# Editing a nanobody against an HTH dtxR-type domain-containing protein

The target is an HTH dtxR-type domain-containing protein from the Terrabacteria group.

Target sequence: MQIHESAEDYLEKILMLREENGHVRSVEIANAMGYSKPSISIAMKHLRENGLVRMDTENFIYLTEEGEAIASRIYDRHQTLTQLFVKLGVPSDIAERDACKVEHDLSPESFAALKECSRRL

Starting nanobody, numbered sequentially along the chain: QVQLVESGGGSVQAGGSLRLSCAASGQASRKRVRGWFRQAPGKEREGVAALDTMTLSTYYADSVKGRFTVSLDNAKNTVYLQMNSLKPEDTALYYCAADSSKGALSLSPSDVAYWGQGTQVTVSA

Structure prediction before any mutation:
């Protein structure tokens, strides 16, 4: 399934918040990403309709198996690119920001090449 | 299920070197921070070193700075602790730790989500 870059950002953020806090609610996503509550509500509805998240009756958000796979893939890209930039001498805060700008745009072939290059450094 | 497995402990004379390994699996392999802690007999468990797996930033206790180096092999989900210029005071049970809280980079055992079983390091005079 091809999904929009913004959906990948939401899924990655949900994964990160889960690892930090254990449970994820829409308000935490809104706060972490700086978006309005109505915008988050629309985004979560789209993710649910596409089978990428589910919500319980207390409004906790969970990644589905498919959502987990996408989130994990983008997280791997984020980590790989951040580490690569740091190894090349980029300050860590800049490296993380620039990784966010690049992580959605690489072909699988280019990413695999960059990951192998980073491993050798 | 054990999700952090330490290896590489042993006995060495003062001035020697040892390299500890910690392989992560399951949920522990997804935690952003890796750390090494140690506990000498009759003492509290103390932080030794930590690594942020996102940025590769490293942090060390003052007592080991310049002698110990923590590193990461992402492909193997394995963190290493290279221990050089070992002293008898380094004798302890060494634990691998994993957590997602950036506060765990403060080397505090209260912030740790996962612990390994420990590997013994003994440094003789």
């Amino acid at each position: 399934m091809q999904i929009h870059e913004s959906a990948e950002d939401y899924l990655e953020k949900i994964l990160m918040l889960r690892e930090e806090n254990g449970h994820v609610r829409s308000v935490e996503i809104a706060n972490a990403m700086g978006y309005s509550k109505p915008s988050i509500s629309i985004a979560m509805k789209h993710l649910r309709e596409n089978g990428l998240v589910r919500m319980d009756t207390e409004n906790f958000i969970y990644l589905t198996e498919e959502g987990e796979a996408i989130a994990s893939r983008i997280y791997d890209r984020h980590q790989t690119l951040t580490q690569l930039f740091v190894k090349l001498g980029v300050p860590s805060d800049i490296a993380e920001r620039d990784a966010c700008k690049v992580e959605h745009d690489l072909s699988p072939e280019s990413f695999a090449a960059l990951k192998e290059c980073s491993r050798r450094l | 299920q054990v999700q952090l497995v330490e290896s590489g402990g042993g006995s060495v004379q003062a001035g020697g070197s040892l390299r500890l390994s910690c392989a992560a699996s399951g949920q522990a392999s997804r935690k952003r921070v890796r750390g090494w802690f140690r506990q000498a007999p009759g003492k509290e468990r103390e932080g030794v070193a930590a690594l942020d797996t996102m940025t590769l930033s490293t942090y060390y206790a003052d007592s080991v700075k310049g002698r110990f180096t923590v590193s990461l092999d992402n492909a193997k989900n394995t963190v290493y602790l290279q221990m050089n210029s070992l002293k008898p005071e380094d004798t302890a049970l060494y634990y691998c730790a994993a957590d997602s809280s950036k506060g765990a980079l403060s080397l505090s055992p209260s912030d740790v989500a996962y612990w390994g079983q420990g590997t013994q390091v003994t440094v003789s005079a």

Every structure and outcome here is computed, and none has been measured.

## Arg30Tyr/Lys31Ala/Met54Phe

Problem: In CDR1, Arg30 and Lys31 form salt bridges with the target's Glu19, though Arg30 also sits near its like-charged Arg18. In CDR2, Met54 packs against the target's Tyr75, His78, Gln79, Thr82 and Glu96. What follows from trading these flexible side chains for aromatics and an alanine?

Solution: The variant ranks higher and becomes the parent, the design that receives further edits. Tyr30 packs against the target's Leu15, Glu19 and Tyr75, which Ala31 only grazes. Phe54 keeps methionine's partners except Glu96 and makes a backbone hydrogen bond with the target's Gln83. Aromatic packing and reduced repulsion may outweigh the lost salt bridges, though no edit is isolated.

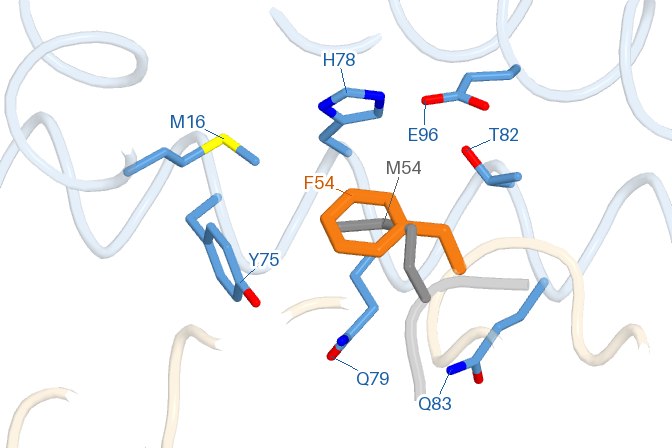
Met54Phe, old side chain gray and new orange, with the target's Tyr75, His78, Gln79 and Thr82 in blue. These views use one predicted model apiece and draw its polar contacts as dashes; a bond that most other predictions lack is treated as absent in the text.

## Arg32Ser/Ser100Lys/Ser101Gly

Problem: Arg32 forms a salt bridge with the target's Glu96, while CDR3's Ser100 and Ser101 contact its Glu20. Can a positive charge move between loops?

Solution: The calculation strongly disfavors the variant and finds no reliable pose. Serine cannot replace arginine's salt bridge, which is one plausible cause.

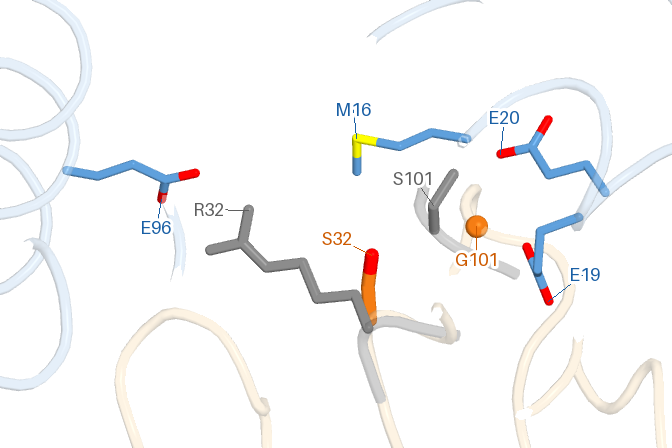
Arg32Ser and Ser101Gly, overlaid on the parent's pose, with the target's Glu19, Glu20 and Glu96.

## Gln27Glu/Ser29Tyr/Phe54Leu

Problem: Gln27 hydrogen-bonds to the target's Arg18 and rests on its Glu19. Ser29 grazes the target's Tyr75, where Phe54 packs. How does this combination fare?

Solution: It ranks far lower, with no dependable placement. Leucine lacks the ring's flat surface, and Glu27 may repel the target's Glu19.

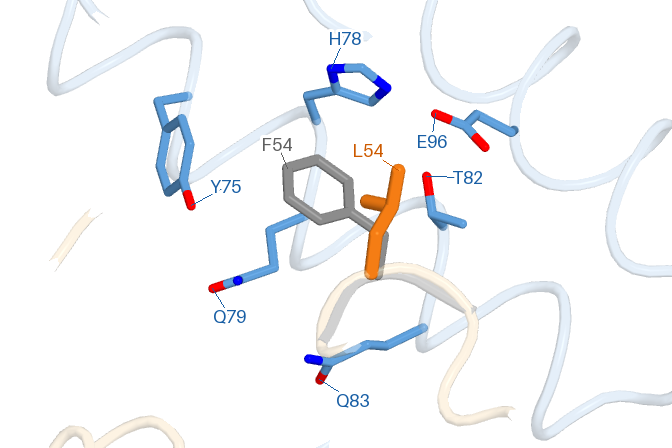
Phe54Leu, overlaid on the parent's pose, with the target's Tyr75, His78 and Thr82.

## Phe54Tyr/Ala113Leu/Tyr114Trp

Problem: Phe54 lies along the target's helix from Tyr75 to Thr82, and CDR3's Ala113 and Tyr114 brush its Glu19. What happens when each grows?

Solution: The variant is far inferior by the score, and its pose is uncertain. The added hydroxyl may fit poorly, or CDR3 may become crowded.

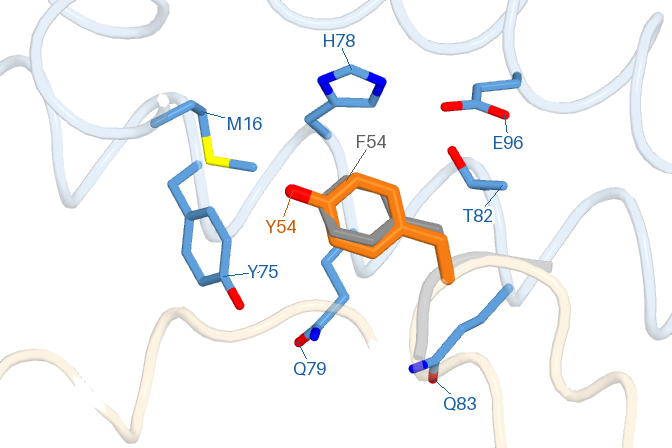
Phe54Tyr with the target's Met16, Tyr75, His78 and Thr82.

## Leu56Val/Tyr114Trp

Problem: Leu56 packs against the target's Gln83 and Lys87, while Tyr114 skims its Glu19. Are conservative substitutions accepted here?

Solution: This pair ranks far lower and yields no trustworthy complex. Valine may fall short of leucine's partners, but Tyr114Trp, shared with the previous variant, is also suspect.

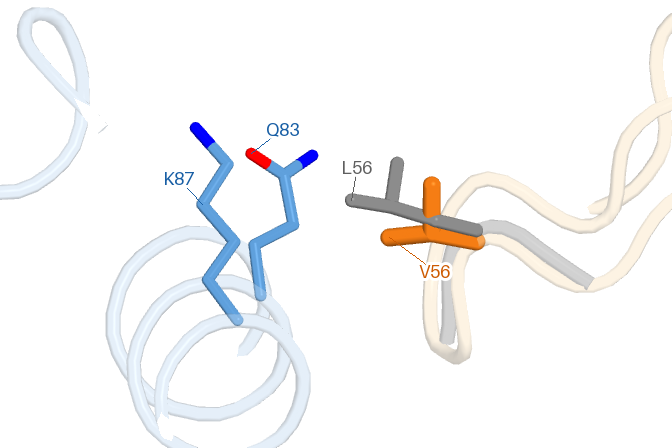
Leu56Val, overlaid on the parent's pose, with the target's Gln83 and Lys87.

## Tyr30Arg/Ala31Arg/Asp99Tyr

Problem: Tyr30 packs against the target's Leu15, Glu19 and Tyr75, Ala31 grazes that tyrosine, and Asp99 has no steady partner. What does returning positive charge to CDR1 do?

Solution: The variant is heavily disfavored, and the binding mode is unresolved. Lost ring packing and repulsion from the target's Arg18 may contribute, although the starting design holds a pose with Arg30.

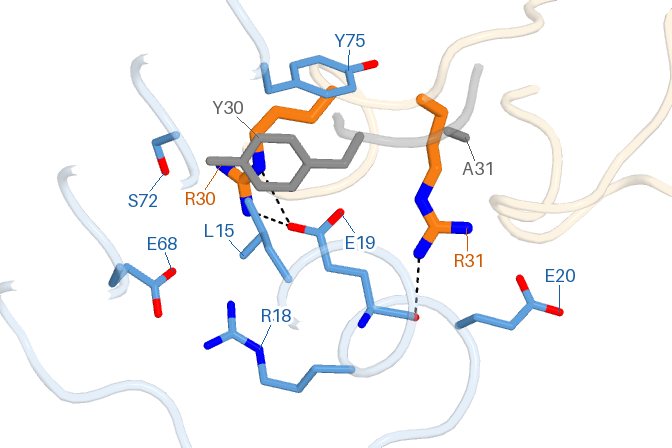
Tyr30Arg and Ala31Arg with the target's Leu15, Arg18, Glu19 and Tyr75.

## Thr58Glu/Gly103Lys

Problem: Neither Thr58 in CDR2 nor Gly103 in CDR3 steadily touches the target. Does charging them matter?

Solution: The variant is superior by the score and becomes the parent. Neither new residue makes steady contact. Gln27 gains a hydrogen bond to the backbone of the target's Leu15, while Tyr30 loses its packing on the target's Glu19 and its backbone hydrogen bond to Tyr75. These shifts do not clearly explain the gain.

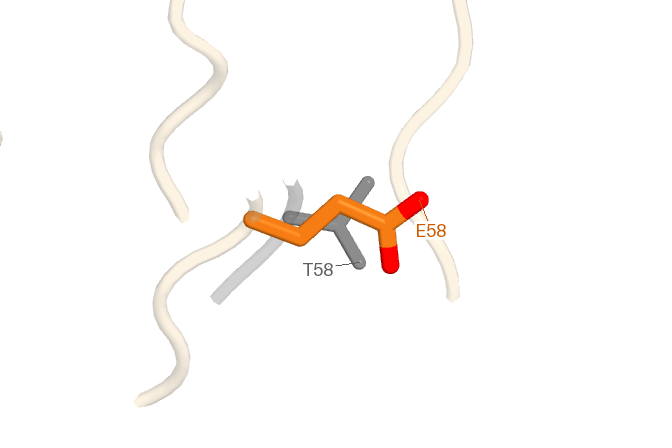
Thr58Glu, with no target residue close enough to draw.

## Ser29Thr/Ser57Ala

Problem: Ser29 just reaches the target's Tyr75, and Ser57 its Ser92. How do small edits at these edges register?

Solution: The variant ranks lower. Thr29 still grazes the target, and Ala57 has no steady contact. Tyr30 regains the contacts it just lost but trades a hydrogen bond to the target's Ser72 for packing, and Phe54 leaves the target's Met16. The binder may sit less well, but the cause is unclear.

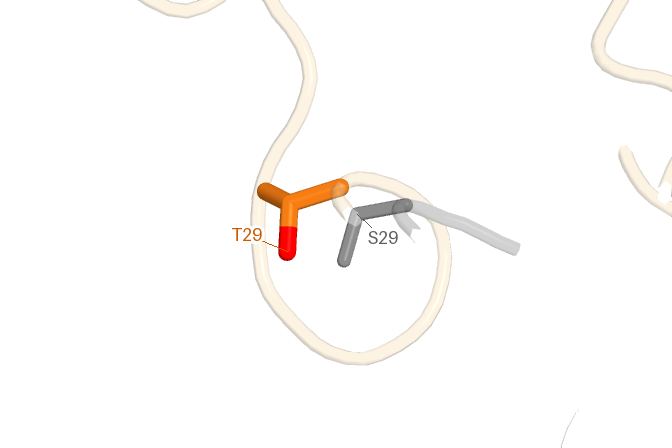
Ser29Thr, with no target residue close enough to draw.

## Gln27Met/Phe54Trp/Ser57Gly

Problem: Gln27 hydrogen-bonds to the target's Leu15 and Arg18, and Ser57 brushes its Ser92. Phe54 packs against the target's Met16, Tyr75, His78, Gln79 and Thr82. What comes of a larger ring alongside these other edits?

Solution: The calculation disfavors the variant. Trp54 adds packing on the target's Glu96 and a hydrogen bond to its Tyr75, but loses the backbone bond with its Gln83. Met27 packs against the target's Arg18 and Glu19 without hydrogen bonding, and Gly57 makes no steady contact. Extra surface may not repay the lost bonds.

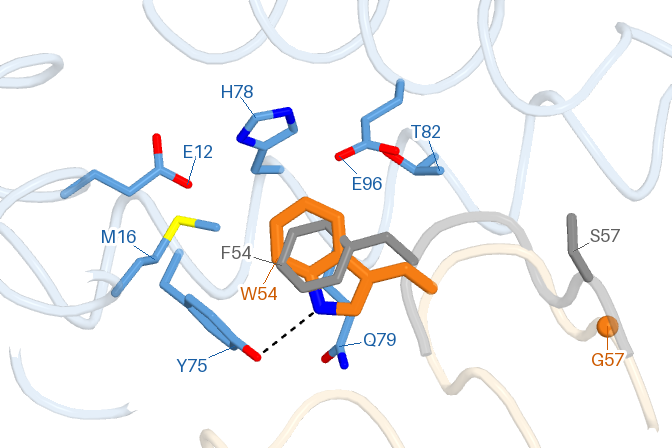
Phe54Trp and Ser57Gly with the target's Met16, Tyr75, His78 and Glu96.

## Phe54Met/Thr55Met/Lys102Tyr

Problem: Phe54 rests on the target's helix, Thr55 on its Ser92, and Lys102 on its Leu17. Can methionines and a tyrosine take over?

Solution: The variant is far inferior by the score and has no credible pose. Met54 supports a pose in the starting design, so the bulkier residues at 55 and 102 may share the responsibility.

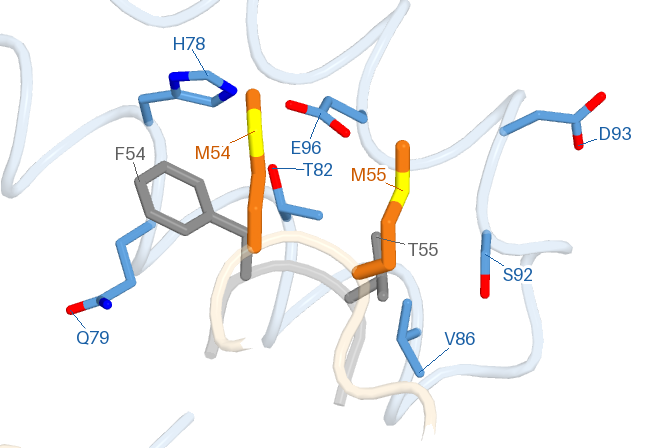
Phe54Met and Thr55Met, overlaid on the parent's pose, with the target's Thr82, Ser92 and Glu96.

## Gln27Val/Phe54Asn/Ser100Met

Problem: Gln27 bonds to the target's Leu15 and Arg18, Phe54 packs by its Tyr75, and Ser100 has no steady partner in this parent. What if polar and nonpolar character are reversed at each?

Solution: The result ranks far lower, without a settled pose. Valine's side chain cannot hydrogen-bond, and asparagine offers little nonpolar surface, so both sites probably suffer.

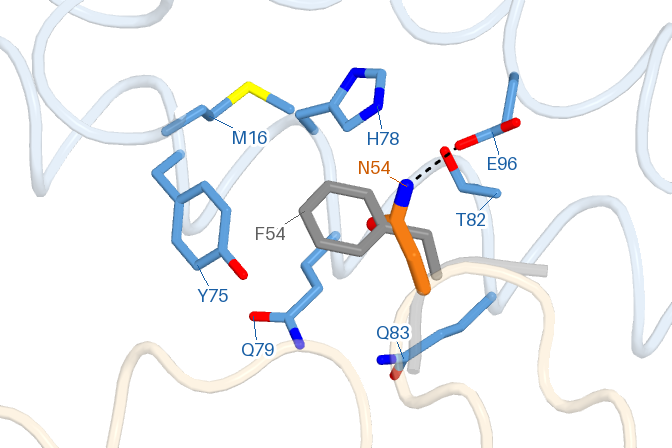
Phe54Asn with the target's Met16, Tyr75, His78 and Thr82.

## Phe54Leu/Leu56Glu/Ser57Thr

Problem: Phe54 and Leu56 cover the target's helix from Tyr75 to Lys87, and Ser57 skims its Ser92. What does a glutamate near that lysine bring?

Solution: The variant is strongly disfavored, and no convincing complex emerges. Any charge pairing apparently fails to offset reduced nonpolar packing at 54 and 56.

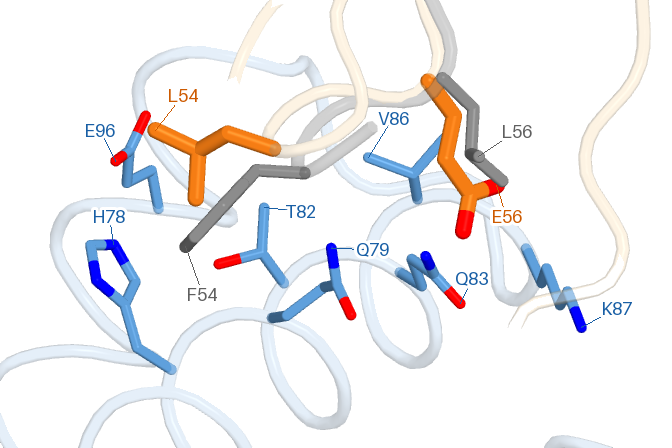
Phe54Leu and Leu56Glu, overlaid on the parent's pose, with the target's Thr82, Gln83 and Lys87.

## Tyr30Leu/Ser57His

Problem: Tyr30 packs against the target's Leu15 and Tyr75 and hydrogen-bonds to its Ser72, while Ser57 brushes its Ser92. How does removing one ring and adding another turn out?

Solution: The variant ranks far lower, its placement uncertain. Leucine offers neither ring nor hydroxyl, and histidine may be too bulky at 57.

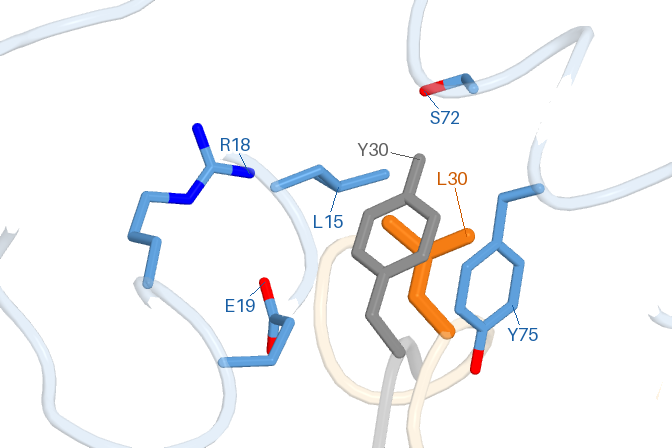
Tyr30Leu with the target's Leu15, Ser72 and Tyr75.

## Tyr30His/Phe54Trp

Problem: Tyr30 and Phe54 both pack against the target's Tyr75. Are other aromatic rings equivalent?

Solution: The variant is far inferior by the score, although it keeps a pose. His30 retains tyrosine's partners and adds the target's Glu19. Trp54 again reaches the target's Glu96 and loses the backbone bond with its Gln83, while Gln27 loses its bond to the target's Leu15 and its packing on Arg18. Ring shape may matter, but the contacts hardly explain so large a drop.

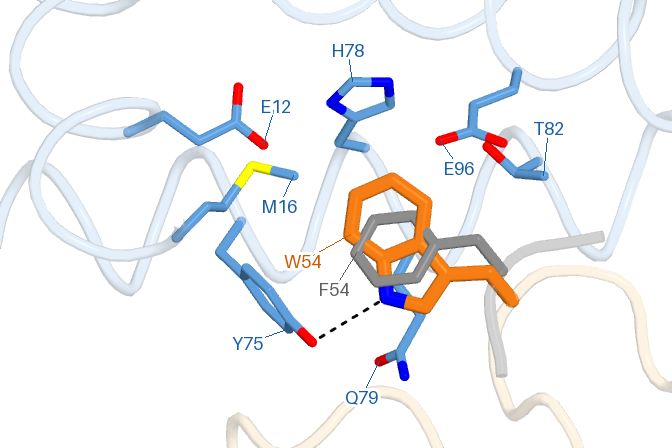
Phe54Trp with the target's Met16, Tyr75, His78 and Glu96.

## Thr53Leu/Ser57Gln/Ser100Tyr

Problem: Thr53 hydrogen-bonds to the target's Gln79 and Gln83, Ser57 grazes its Ser92, and Ser100 has no steady contact. What do larger side chains do here?

Solution: The calculation heavily disfavors them and gives no reliable pose. Leucine lacks threonine's hydroxyl, and added bulk may displace CDR2.

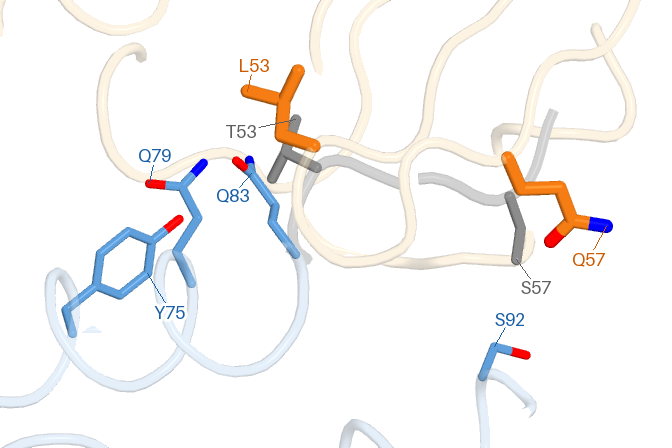
Thr53Leu and Ser57Gln with the target's Gln79, Gln83 and Ser92.

## Phe54Tyr/Thr55Ile/Leu56Pro

Problem: Phe54 packs along the target's helix, Thr55 against its Ser92, and Leu56 against its Gln83 and Lys87. How does CDR2 respond to consecutive edits?

Solution: The variant ranks far lower, with an unresolved binding mode. Proline restricts the backbone and may distort the loop, though Tyr54 also appears in an earlier disfavored variant.

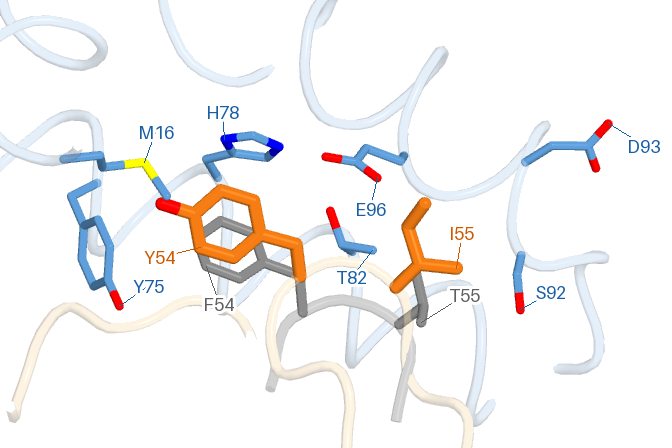
Phe54Tyr and Thr55Ile, overlaid on the parent's pose, with the target's Tyr75, Thr82 and Ser92.

## Asp99Phe/Ala104Ser/Ser108Lys

Problem: Asp99, Ala104 and Ser108 all lie in CDR3 without steady target contacts. What effect does replacing them have?

Solution: The variant is far superior by the score and becomes the parent. The new residues make no steady contact either, but Lys102 now meets the target's Glu28, and Tyr30 exchanges its hydrogen bond to the target's Ser72 for packing. The edits may reshape CDR3, and their more positive charge may suit the nearby target glutamates. None can be credited alone.

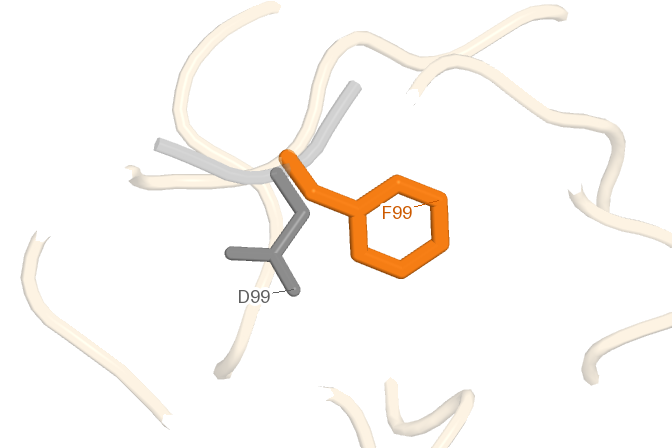
Asp99Phe, with no target residue close enough to draw.

## Thr53Glu/Leu56Gln/Ser100Gln

Problem: Thr53 bonds to the target's Gln79 and Gln83, Leu56 packs against its Gln83 and Lys87, and Ser100 now hydrogen-bonds to its Glu19. Can longer polar side chains serve?

Solution: The variant is strongly disfavored and lacks a dependable pose. The longer residues may overshoot short hydrogen bonds, while Gln56 gives up leucine's nonpolar tip.

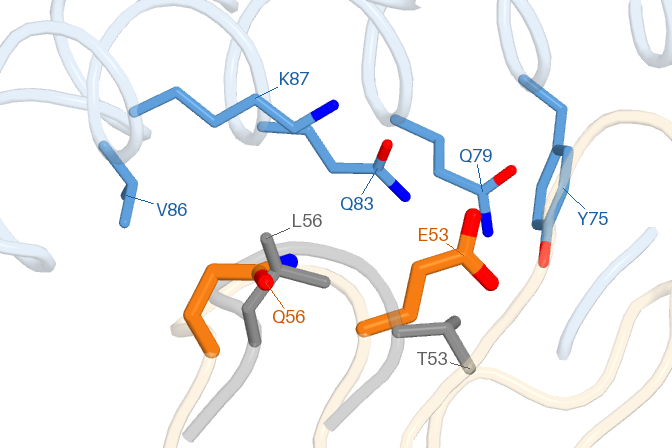
Thr53Glu and Leu56Gln, overlaid on the parent's pose, with the target's Gln79, Gln83 and Lys87.

## What the predictions favor

The best design carries Arg30Tyr/Lys31Ala/Met54Phe/Thr58Glu/Asp99Phe/Gly103Lys/Ala104Ser/Ser108Lys. It ranks far above the start, with a confidently predicted interface.

Final sequence: QVQLVESGGGSVQAGGSLRLSCAASGQASYARVRGWFRQAPGKEREGVAALDTFTLSEYYADSVKGRFTVSLDNAKNTVYLQMNSLKPEDTALYYCAAFSSKKSLSLKPSDVAYWGQGTQVTVSA

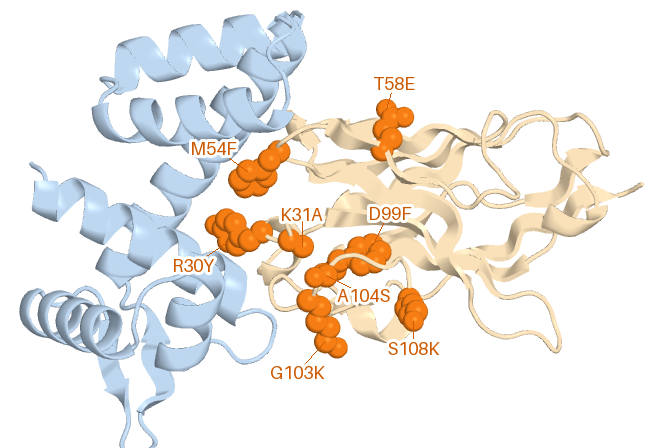
The final complex, target pale blue and binder pale orange, with side chains that differ from the start as orange spheres.

Because edits come in groups, preferences at single positions are inferences. The predictions favor aromatic packing around the target's Tyr75, with Tyr30 reaching toward its Leu15 and Ser72, and Phe54 against its His78, Gln79 and Thr82. Beside Phe54, they favor a small hydrogen-bonding Thr53 at the target's Gln79 and Gln83, a compact Thr55 at its Ser92, and a nonpolar Leu56 at its Gln83 and Lys87. Framework Asn74 also bonds to the target's Gln83.

Polar contacts complete the modelled interface. Gln27 bonds to the target's Leu15 and Arg18, while Ser100, Ser101 and Tyr114 engage its loop around Glu19. Positive side chains suit the target's glutamates, with Arg32 pairing with Glu96 and Lys102 with Glu28.

The calculation disfavors variants that replace Tyr30 or Phe54, even with other aromatics, as well as those that alter Gln27 or binder positions 53 to 57. It favors keeping those contacts while varying residues with no steady target contact, particularly in CDR3.